Q: What is the starting design, and how does it sit on its target?

The target is a ubiquitin-like domain-containing protein from Spiruromorpha: MTLFFQRHLRVIVYNKMRQFAGDTIEIDVAATDTIRSIKEKIMEVTEIPIGIQDITFGVRSLDDEKTLKQYRIQDGYTIYSTPTYIELPDQPSL

The starting design is a 67-residue minibinder: REYFFELFEDPKQRRMLRKMIEISERNPVPDREVERILAKMAGIEPDEFIFKYNIAKNILRAERRRQ

Predicted structure:
Amino acid sequence: MTLFFQRHLRVIVYNKMRQFAGDTIEIDVAATDTIRSIKEKIMEVTEIPIGIQDITFGVRSLDDEKTLKQYRIQDGYTIYSTPTYIELPDQPSL
Amino acid sequence: REYFFELFEDPKQRRMLRKMIEISERNPVPDREVERILAKMAGIEPDEFIFKYNIAKNILRAERRRQ
């Protein structure tokens, strides 16, 4: 494999132990990787299921079937992985 | 009202997150400068603001689906 096509992305990922704060990980990707493939890589590192990942660039949600190249996401860029469902605490009975 | 906003403890952050939500509802791809400005007004780094916004957005979307 040649490193010519490899990109390094920063991913800020939801960690429920830190509620509303993210952990930063780095993943190696290709420009031809789909967003679904990116979710798979994030799952390998974080164990967060693909089905609950919302991948964004800035505040823009990205489509699973499109590629990093189609979004022009390049080496060193930051993306975000936040869950599509967050279980809120029950409203207090105060 | 929206109970989940109280989970963001800082009032400035809550105000700026609400403002970002309003802007994003009017313009789905807002200028990236808006994110930086609102983060600065909330007193936090842009990456942190964007992350919190994406969480708030997803909570709001989930709440609206339950209605």
């Amino acid at each position: 494999m040649t490193l010519f096509f490899q990109r390094h992305l920063r991913v800020i990922v939801y960690n429920k132990m830190r509620q509303f704060a993210g952990d930063t990980i780095e993943i190696d990707v290709a420009a031809t990787d789909t967003i679904r493939s990116i979710k798979e890589k994030i799952m390998e590192v974080t164990e967060i299921p693909i089905g609950i990942q919302d991948i964004t660039f800035g505040v823009r949600s990205l489509d699973d079937e499109k590629t990093l190249k189609q979004y022009r996401i390049q080496d060193g860029y930051t993306i975000y992985s936040t869950p599509t469902y967050i279980e809120l605490p029950d409203q207090p009975s105060l | 009202r929206e109970y989940f906003f109280e989970l963001f403890e800082d009032p400035k952050q809550r105000r700026m997150l609400r403002k970002m939500i309003e802007i994003s509802e009017r313009n789905p791809v807002p200028d990236r400068e808006v994110e930086r400005i609102l983060a600065k007004m909330a007193g936090i780094e842009p990456d942190e603001f964007i992350f919190k916004y994406n969480i708030a957005k997803n909570i709001l979307r989930a709440e609206r689906r339950r209605q």

A: Every structure and binding effect here is computed, not measured. The binder's fourth helix lies across the target's strands. Its Phe51 and Ile55 cover a hydrophobic patch around target Tyr14 and Phe20, while Asp47, Asn54 and Asn58 make polar contacts. The first helix reaches target Phe20 and Leu88, and binder Pro30 and Glu35 rest against target Val59.

Q: The first variant has methionine in place of Leu7, histidine in place of Val29, isoleucine in place of Phe51 and lysine in place of Asn58. What happens?

A: Leu7 touches target Phe20, Leu88 and Pro89, and Val29 has no stable partner. Phe51 spreads over the patch, and Asn58 hydrogen-bonds to target Asp54, Thr82 and the Pro83 backbone. The modelled interface improves greatly, making this the running best, with all four mutations carried forward. Lys58 forms a salt bridge with target Asp54, keeps the other hydrogen bonds and reaches Ile86. His29 hydrogen-bonds to target Arg60, Met7 only grazes Phe20, and Ile51 sits more compactly on Ile12, Tyr14, Phe20 and Tyr80. Charge pairing and a snugger fit may help, but no mutation can be credited alone.

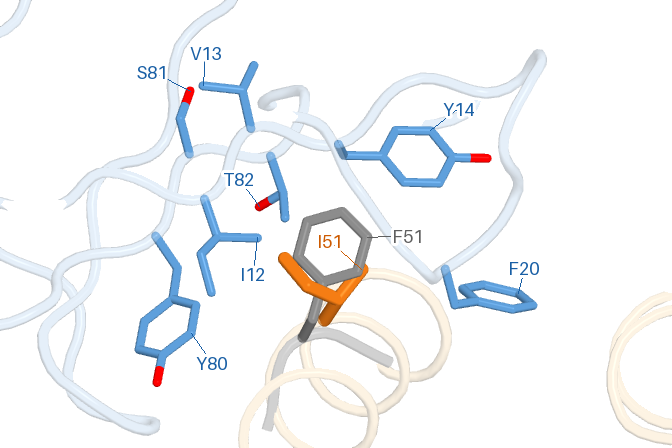
Isoleucine in place of Phe51 near target Ile12, Tyr14, Phe20 and Tyr80, with the old side chain gray, the new one orange and target residues blue. Dashes in these pictures mark polar contacts in a single prediction; some don't hold up in repeat predictions, and the text doesn't count them.

Q: What about lysine in place of Ile51 and leucine in place of Lys52?

A: Ile51 occupies the hydrophobic patch, and Lys52 leans on target Phe20. This pair is expected to reduce affinity sharply, and no reliable binding position emerges. Burying a charge among nonpolar side chains is a plausible cause, though losing Lys52 may also matter.

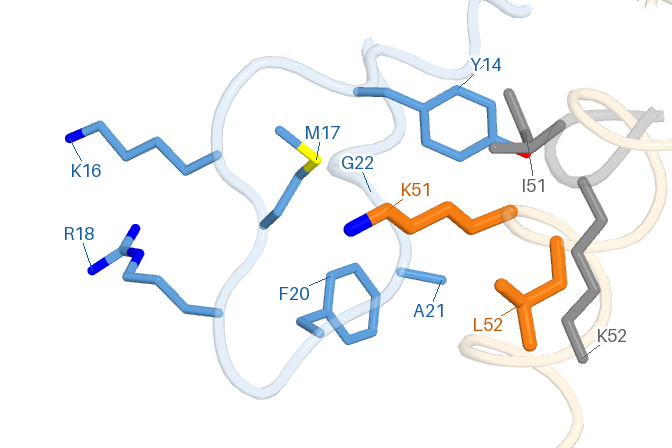
Lysine in place of Ile51 and leucine in place of Lys52, near target Tyr14 and Phe20.

Q: Suppose there is glutamate in place of Arg32, phenylalanine in place of Ile51, methionine in place of Lys52 and isoleucine in place of Ala62?

A: Besides the patch contacts of Ile51 and Lys52, Arg32 touches target Gly58 and Ala62 touches target Leu88. The combination is computed to be highly unfavorable. The binder cannot be placed with confidence, so contacts offer no explanation.

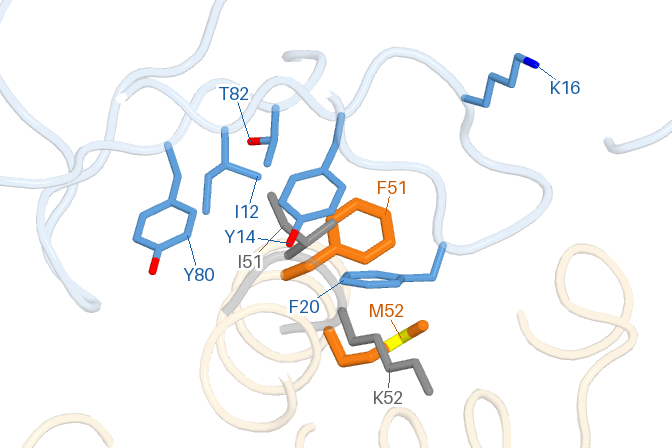
Phenylalanine in place of Ile51 and methionine in place of Lys52, near target Ile12, Tyr14 and Tyr80.

Q: And glutamate in place of Ile51, with methionine in place of Lys52?

A: Both original residues touch target Phe20, and Ile51 also meets Ile12, Tyr14 and Tyr80. The modelled interface deteriorates severely, with no trustworthy arrangement. The patch probably resists charge of either sign, although both charged variants also replace Lys52.

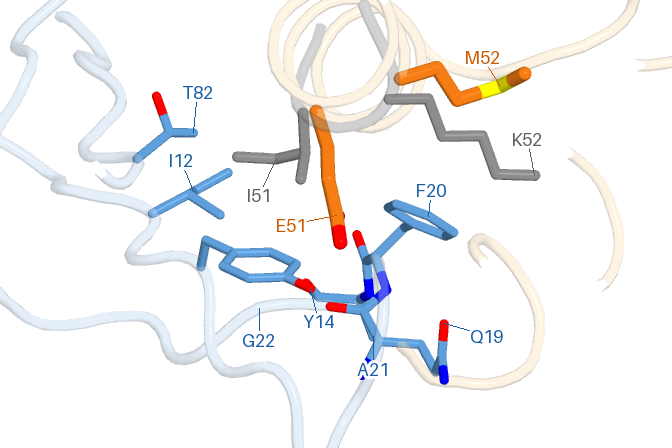
Glutamate in place of Ile51 and methionine in place of Lys52, overlaid on the earlier pose near target Ile12, Tyr14 and Phe20.

Q: How does the binder fare with isoleucine in place of Tyr53 and phenylalanine in place of Lys58?

A: Tyr53 rests on target Val59, and Lys58 bonds to target Asp54, Thr82 and Pro83. Predicted affinity falls a long way. Ile53 still touches Val59, but Phe58 lies against target Thr84, Tyr85 and Ile86 without polar bonds. Binder Ile51 loses target Tyr80, and binder Arg66 loses Leu88, so the ring may disturb how the helix sits.

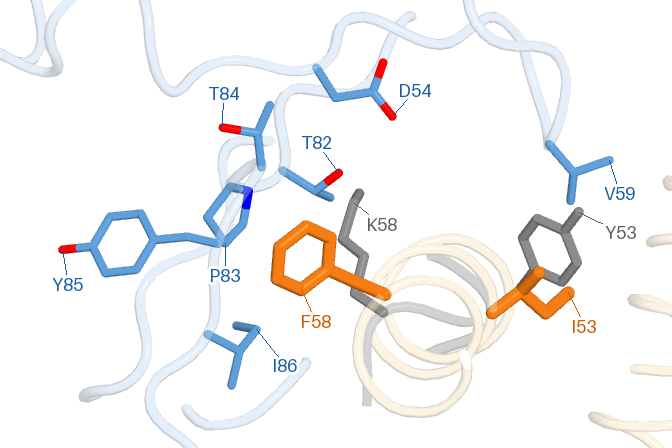
Phenylalanine in place of Lys58 and isoleucine in place of Tyr53, with target Asp54, Val59, Tyr85 and Ile86.

Q: What comes of arginine in place of Glu35 and glutamate in place of Ile55?

A: Glu35 lies against target Gly58 and hydrogen-bonds to the Val59 backbone. Ile55 contacts target Tyr14, Phe20, Thr82 and Ile86. These mutations are computed to be very unfavorable, leaving the binder's position uncertain. Arginine cannot accept a hydrogen bond as glutamate does, and position 55 puts a charge on a largely nonpolar surface; either could be responsible.

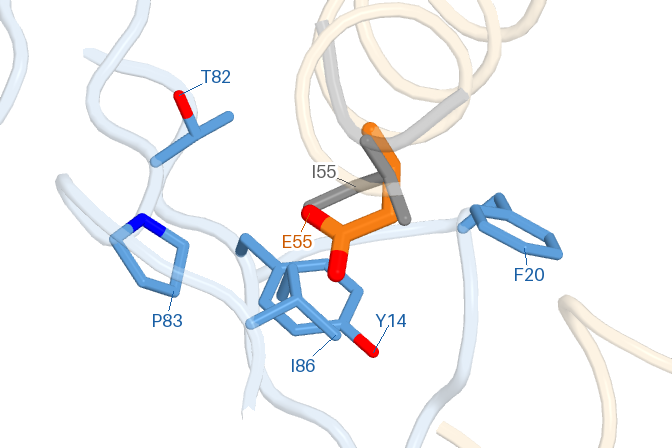
Glutamate in place of Ile55, overlaid on the earlier pose near target Tyr14, Phe20 and Ile86.

Q: What if there is glutamine in place of Glu48 and phenylalanine in place of Ile51?

A: Glu48 only brushes target Phe20, while Ile51 sits in the patch. The variant is expected to reduce affinity substantially. Yet Gln48 hydrogen-bonds to the backbone of target Ala21, and Phe51 regains its broad footprint, including Val13, Gly22 and Thr82. More contact need not mean better fit. Together with the first variant, this suggests that isoleucine suits the position better, though the swap never occurs alone.

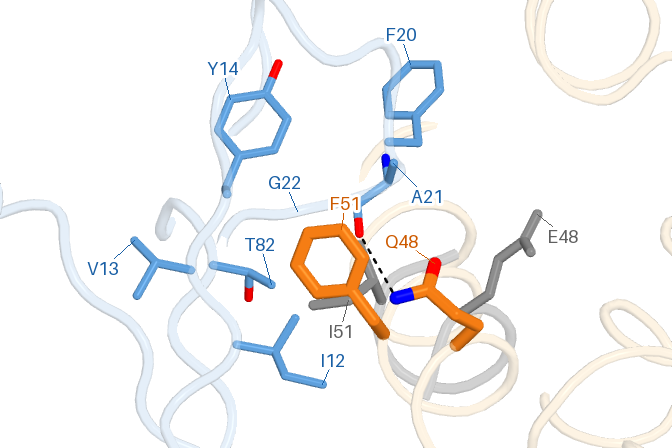
Phenylalanine in place of Ile51 and glutamine in place of Glu48, near target Tyr14, Phe20 and Ala21.

Q: Take tryptophan in place of Phe8 and asparagine in place of Lys57. What follows?

A: Phe8 contacts target Phe20, and Lys57 skims target Ser61. The modelled interface deteriorates, though less drastically. The binder shifts, Trp8 meets target Leu94 instead, and Asn57 has no lasting partner. Binder Tyr3 leaves target Leu88 and Pro89, so the larger ring may be displacing the first helix.

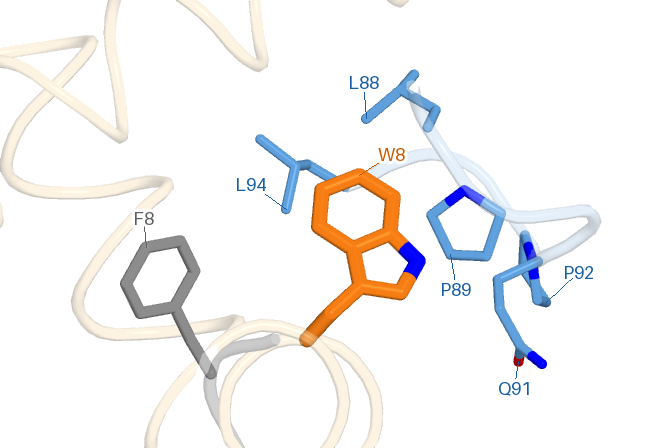
Tryptophan in place of Phe8 near target Pro92 and Leu94, with the old binder overlaid on the new pose.

Q: How about valine in place of Met7, glutamine in place of Arg32, methionine in place of Lys52 and tyrosine in place of Lys58?

A: Met7 grazes target Phe20, Lys52 leans on it, Arg32 touches target Gly58, and Lys58 pairs with target Asp54. Together the mutations are computed to be strongly unfavorable. The binder moves, with Val7 on target Arg18, Gln32 on Phe57 and Met52 still on Phe20. Tyr58 hydrogen-bonds to target Asp54, which gains a salt bridge from binder Lys57. A ring at 58 may again fit poorly, but the causes cannot be separated.

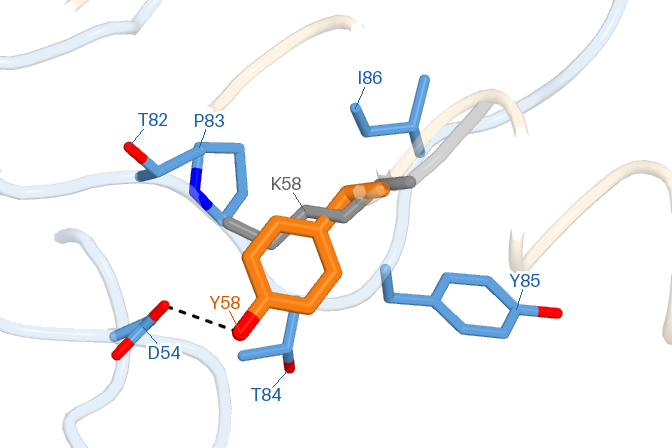
Tyrosine in place of Lys58, near target Asp54, Thr82 and Ile86.

Q: What is predicted for leucine in place of Phe8, phenylalanine in place of Ile50, valine in place of Ile55 and histidine in place of Lys58?

A: Phe8 touches target Phe20, and Ile50 touches target Gly58 and Tyr80. Ile55 spans Tyr14 to Ile86, and Lys58 holds its polar network. A large reduction in affinity is expected. In a shifted pose, Leu8 loses steady contact, Phe50 adds target Val59, and Val55 keeps only Tyr14. His58 hydrogen-bonds to target Asp54 but no longer to Thr82 or Pro83. Thinner packing on the patch probably contributes.

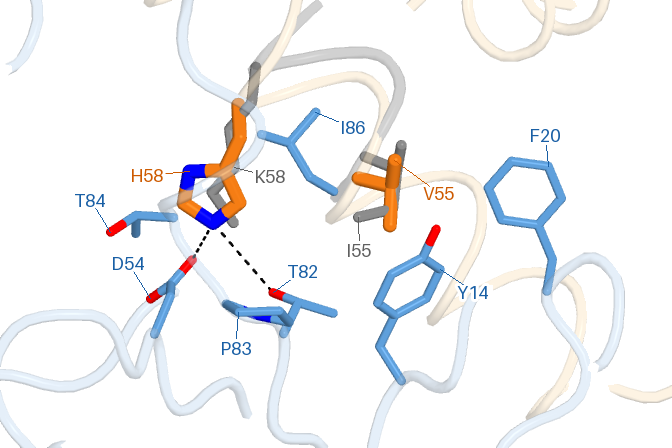
Histidine in place of Lys58 and valine in place of Ile55, near target Tyr14, Asp54 and Thr82.

Q: And leucine in place of Pro30, with serine in place of Ala62?

A: Pro30, in a loop, rests on target Val59, and Ala62 on target Leu88. Here the modelled interface deteriorates markedly. Ser62 keeps Leu88 and adds a hydrogen bond to the target Ile86 backbone, but Leu30 finds no stable contact and binder His29 loses target Arg60. Proline's rigidity may be what holds this loop against the target.

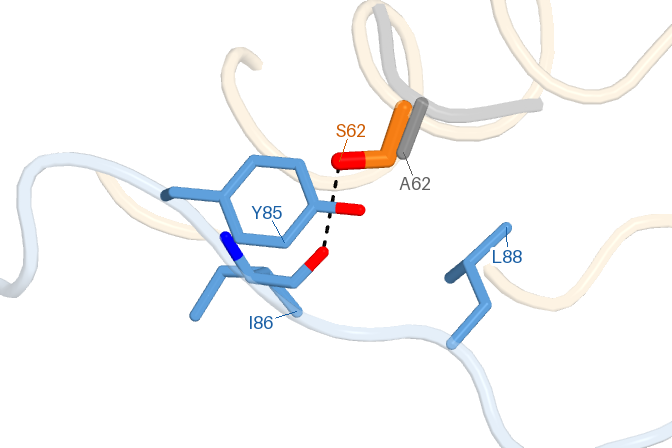
Serine in place of Ala62, near target Ile86 and Leu88.

Q: What do alanine in place of Ile50 and valine in place of Ile55 do?

A: Ile50 covers target Gly58 and Tyr80, and Ile55 covers Tyr14, Phe20, Thr82 and Ile86. The pair is expected to reduce affinity greatly. Ala50 retains only Gly58, and Val55 touches target Met17 and Phe20. Binder Pro30, Arg32 and Glu35 also lose contacts with the target's Gly58–Val59 loop. The shorter side chains likely leave the interface underfilled.

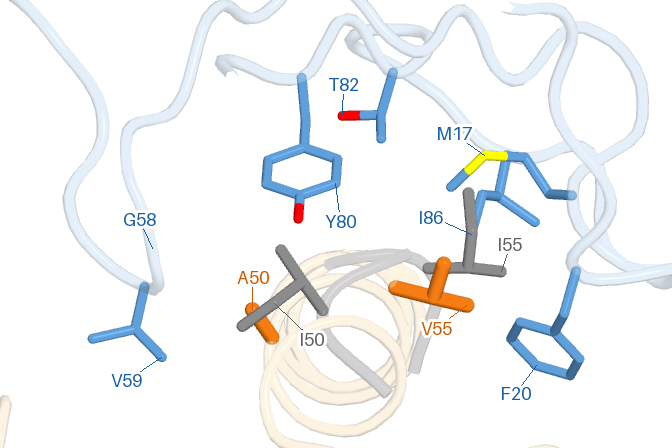
Valine in place of Ile55 and alanine in place of Ile50, with target Met17, Phe20, Gly58 and Tyr80.

Q: What about valine in place of His29 and glutamate in place of Arg32?

A: His29 hydrogen-bonds to target Arg60, and Arg32 lies on target Gly58. The result is computed to be very unfavorable. Val29 touches Arg60 without the hydrogen bond, and Glu32 just brushes target Phe57. Arginine's long side chain may suit this loop better, but such modest contact changes do not fully explain the drop.

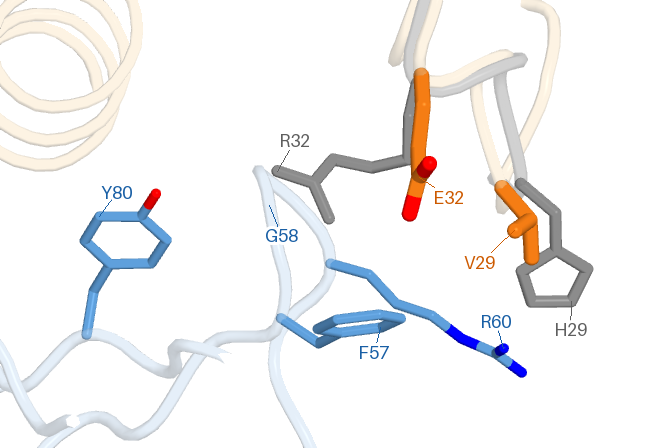
Glutamate in place of Arg32 and valine in place of His29, near target Phe57, Gly58 and Arg60.

Q: Suppose there is valine in place of Ser24 and alanine in place of Arg65?

A: Ser24, in the second helix, grazes target Val59, and Arg65 has no steady partner. This variant is expected to enhance affinity and becomes the running best, so both mutations carry forward. Neither new residue holds a contact with the target. Binder Ile50 gains target Val59, while binder Met20 loses it and His29 loses target Arg60. The contacts do not explain the gain, which may come indirectly from how the binder's helices settle.

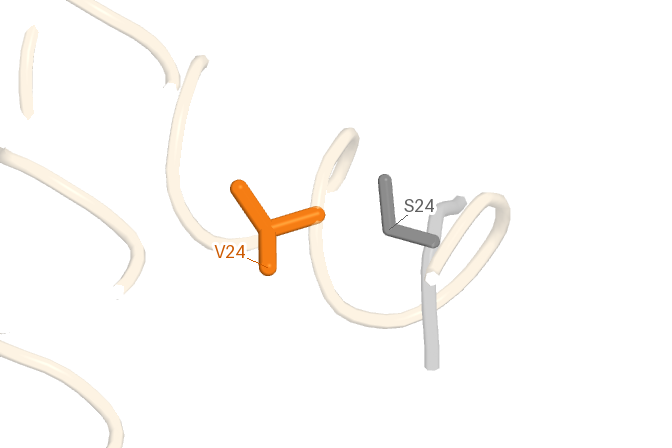
Valine in place of Ser24, with the old binder overlaid on the new pose and no target residue close enough to draw.

Q: How do leucine in place of Phe4 and valine in place of Lys58 compare?

A: Phe4 touches target Leu88, and Lys58 bonds to target Asp54, Thr82 and Pro83 while touching Ile86. Predicted affinity is essentially unchanged, and the running best stays. Leu4 keeps Leu88, and Val58 rests on target Tyr85 and Ile86. The salt bridge therefore seems dispensable, perhaps because compact hydrophobic packing substitutes for it, unless Leu4 offsets a loss.

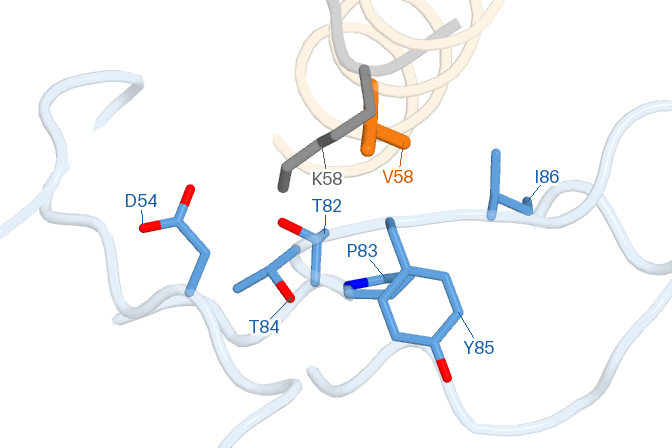
Valine in place of Lys58, near target Asp54, Tyr85 and Ile86.

Q: What happens with tryptophan in place of Arg18 and leucine in place of Asp47?

A: Arg18 has no stable target contact. Asp47 forms a salt bridge with target Arg10, hydrogen-bonds to Tyr80 and touches Ile12. The modelled interface deteriorates sharply, and no dependable pose remains. Leucine can make neither polar bond, which is the likelier cause, though Trp18 could disturb the binder itself.

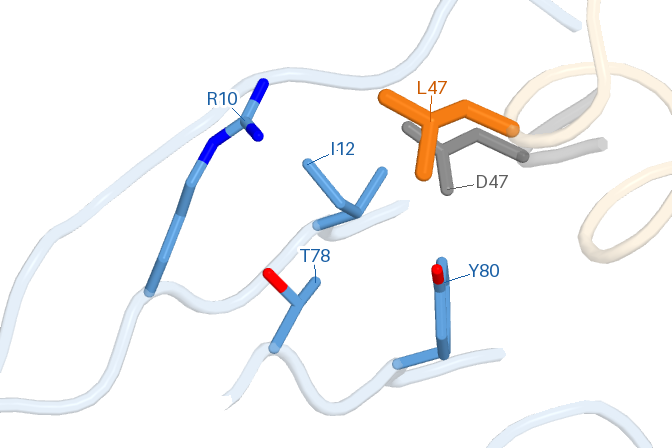
Leucine in place of Asp47, near target Arg10, Ile12 and Tyr80.

Q: Which design is best overall?

A: The variant that adds Val24 and Ala65 to Met7, His29, Ile51 and Lys58. Its interface is predicted with confidence, and its mutations are expected to enhance affinity greatly over the start.

Its sequence is: REYFFEMFEDPKQRRMLRKMIEIVERNPHPDREVERILAKMAGIEPDEFIIKYNIAKKILRAERARQ

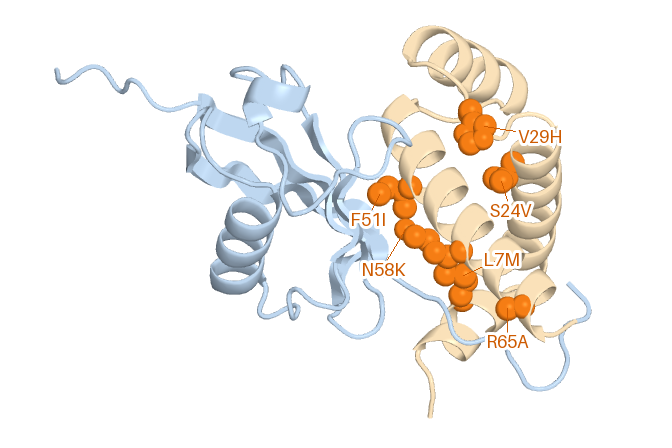
The final complex, with the target pale blue, the binder pale orange and side chains that differ from the start as orange spheres.

Q: What does this target want from a binder?

A: The predictions favor a helix across the target's strands, with isoleucines at binder positions 50, 51 and 55 covering target Ile12, Tyr14, Tyr80 and Thr82. Polar partners flank them: binder Asp47 for target Arg10 and Tyr80, and binder Asn54 for target Thr56. Position 58 takes lysine, pairing with target Asp54, or apparently valine, resting on Ile86. Binder Pro30, Arg32 and Glu35 hold the target's Gly58–Val59 loop, while binder Phe4, Ala62 and Arg66 meet target Leu88.

They argue against charge at binder positions 51 or 55, rings at 51 or 58, shorter side chains at 50 and 55, and replacing Pro30, Arg32, Asp47 or Lys52. Because the mutations come in groups, each of these preferences is an inference.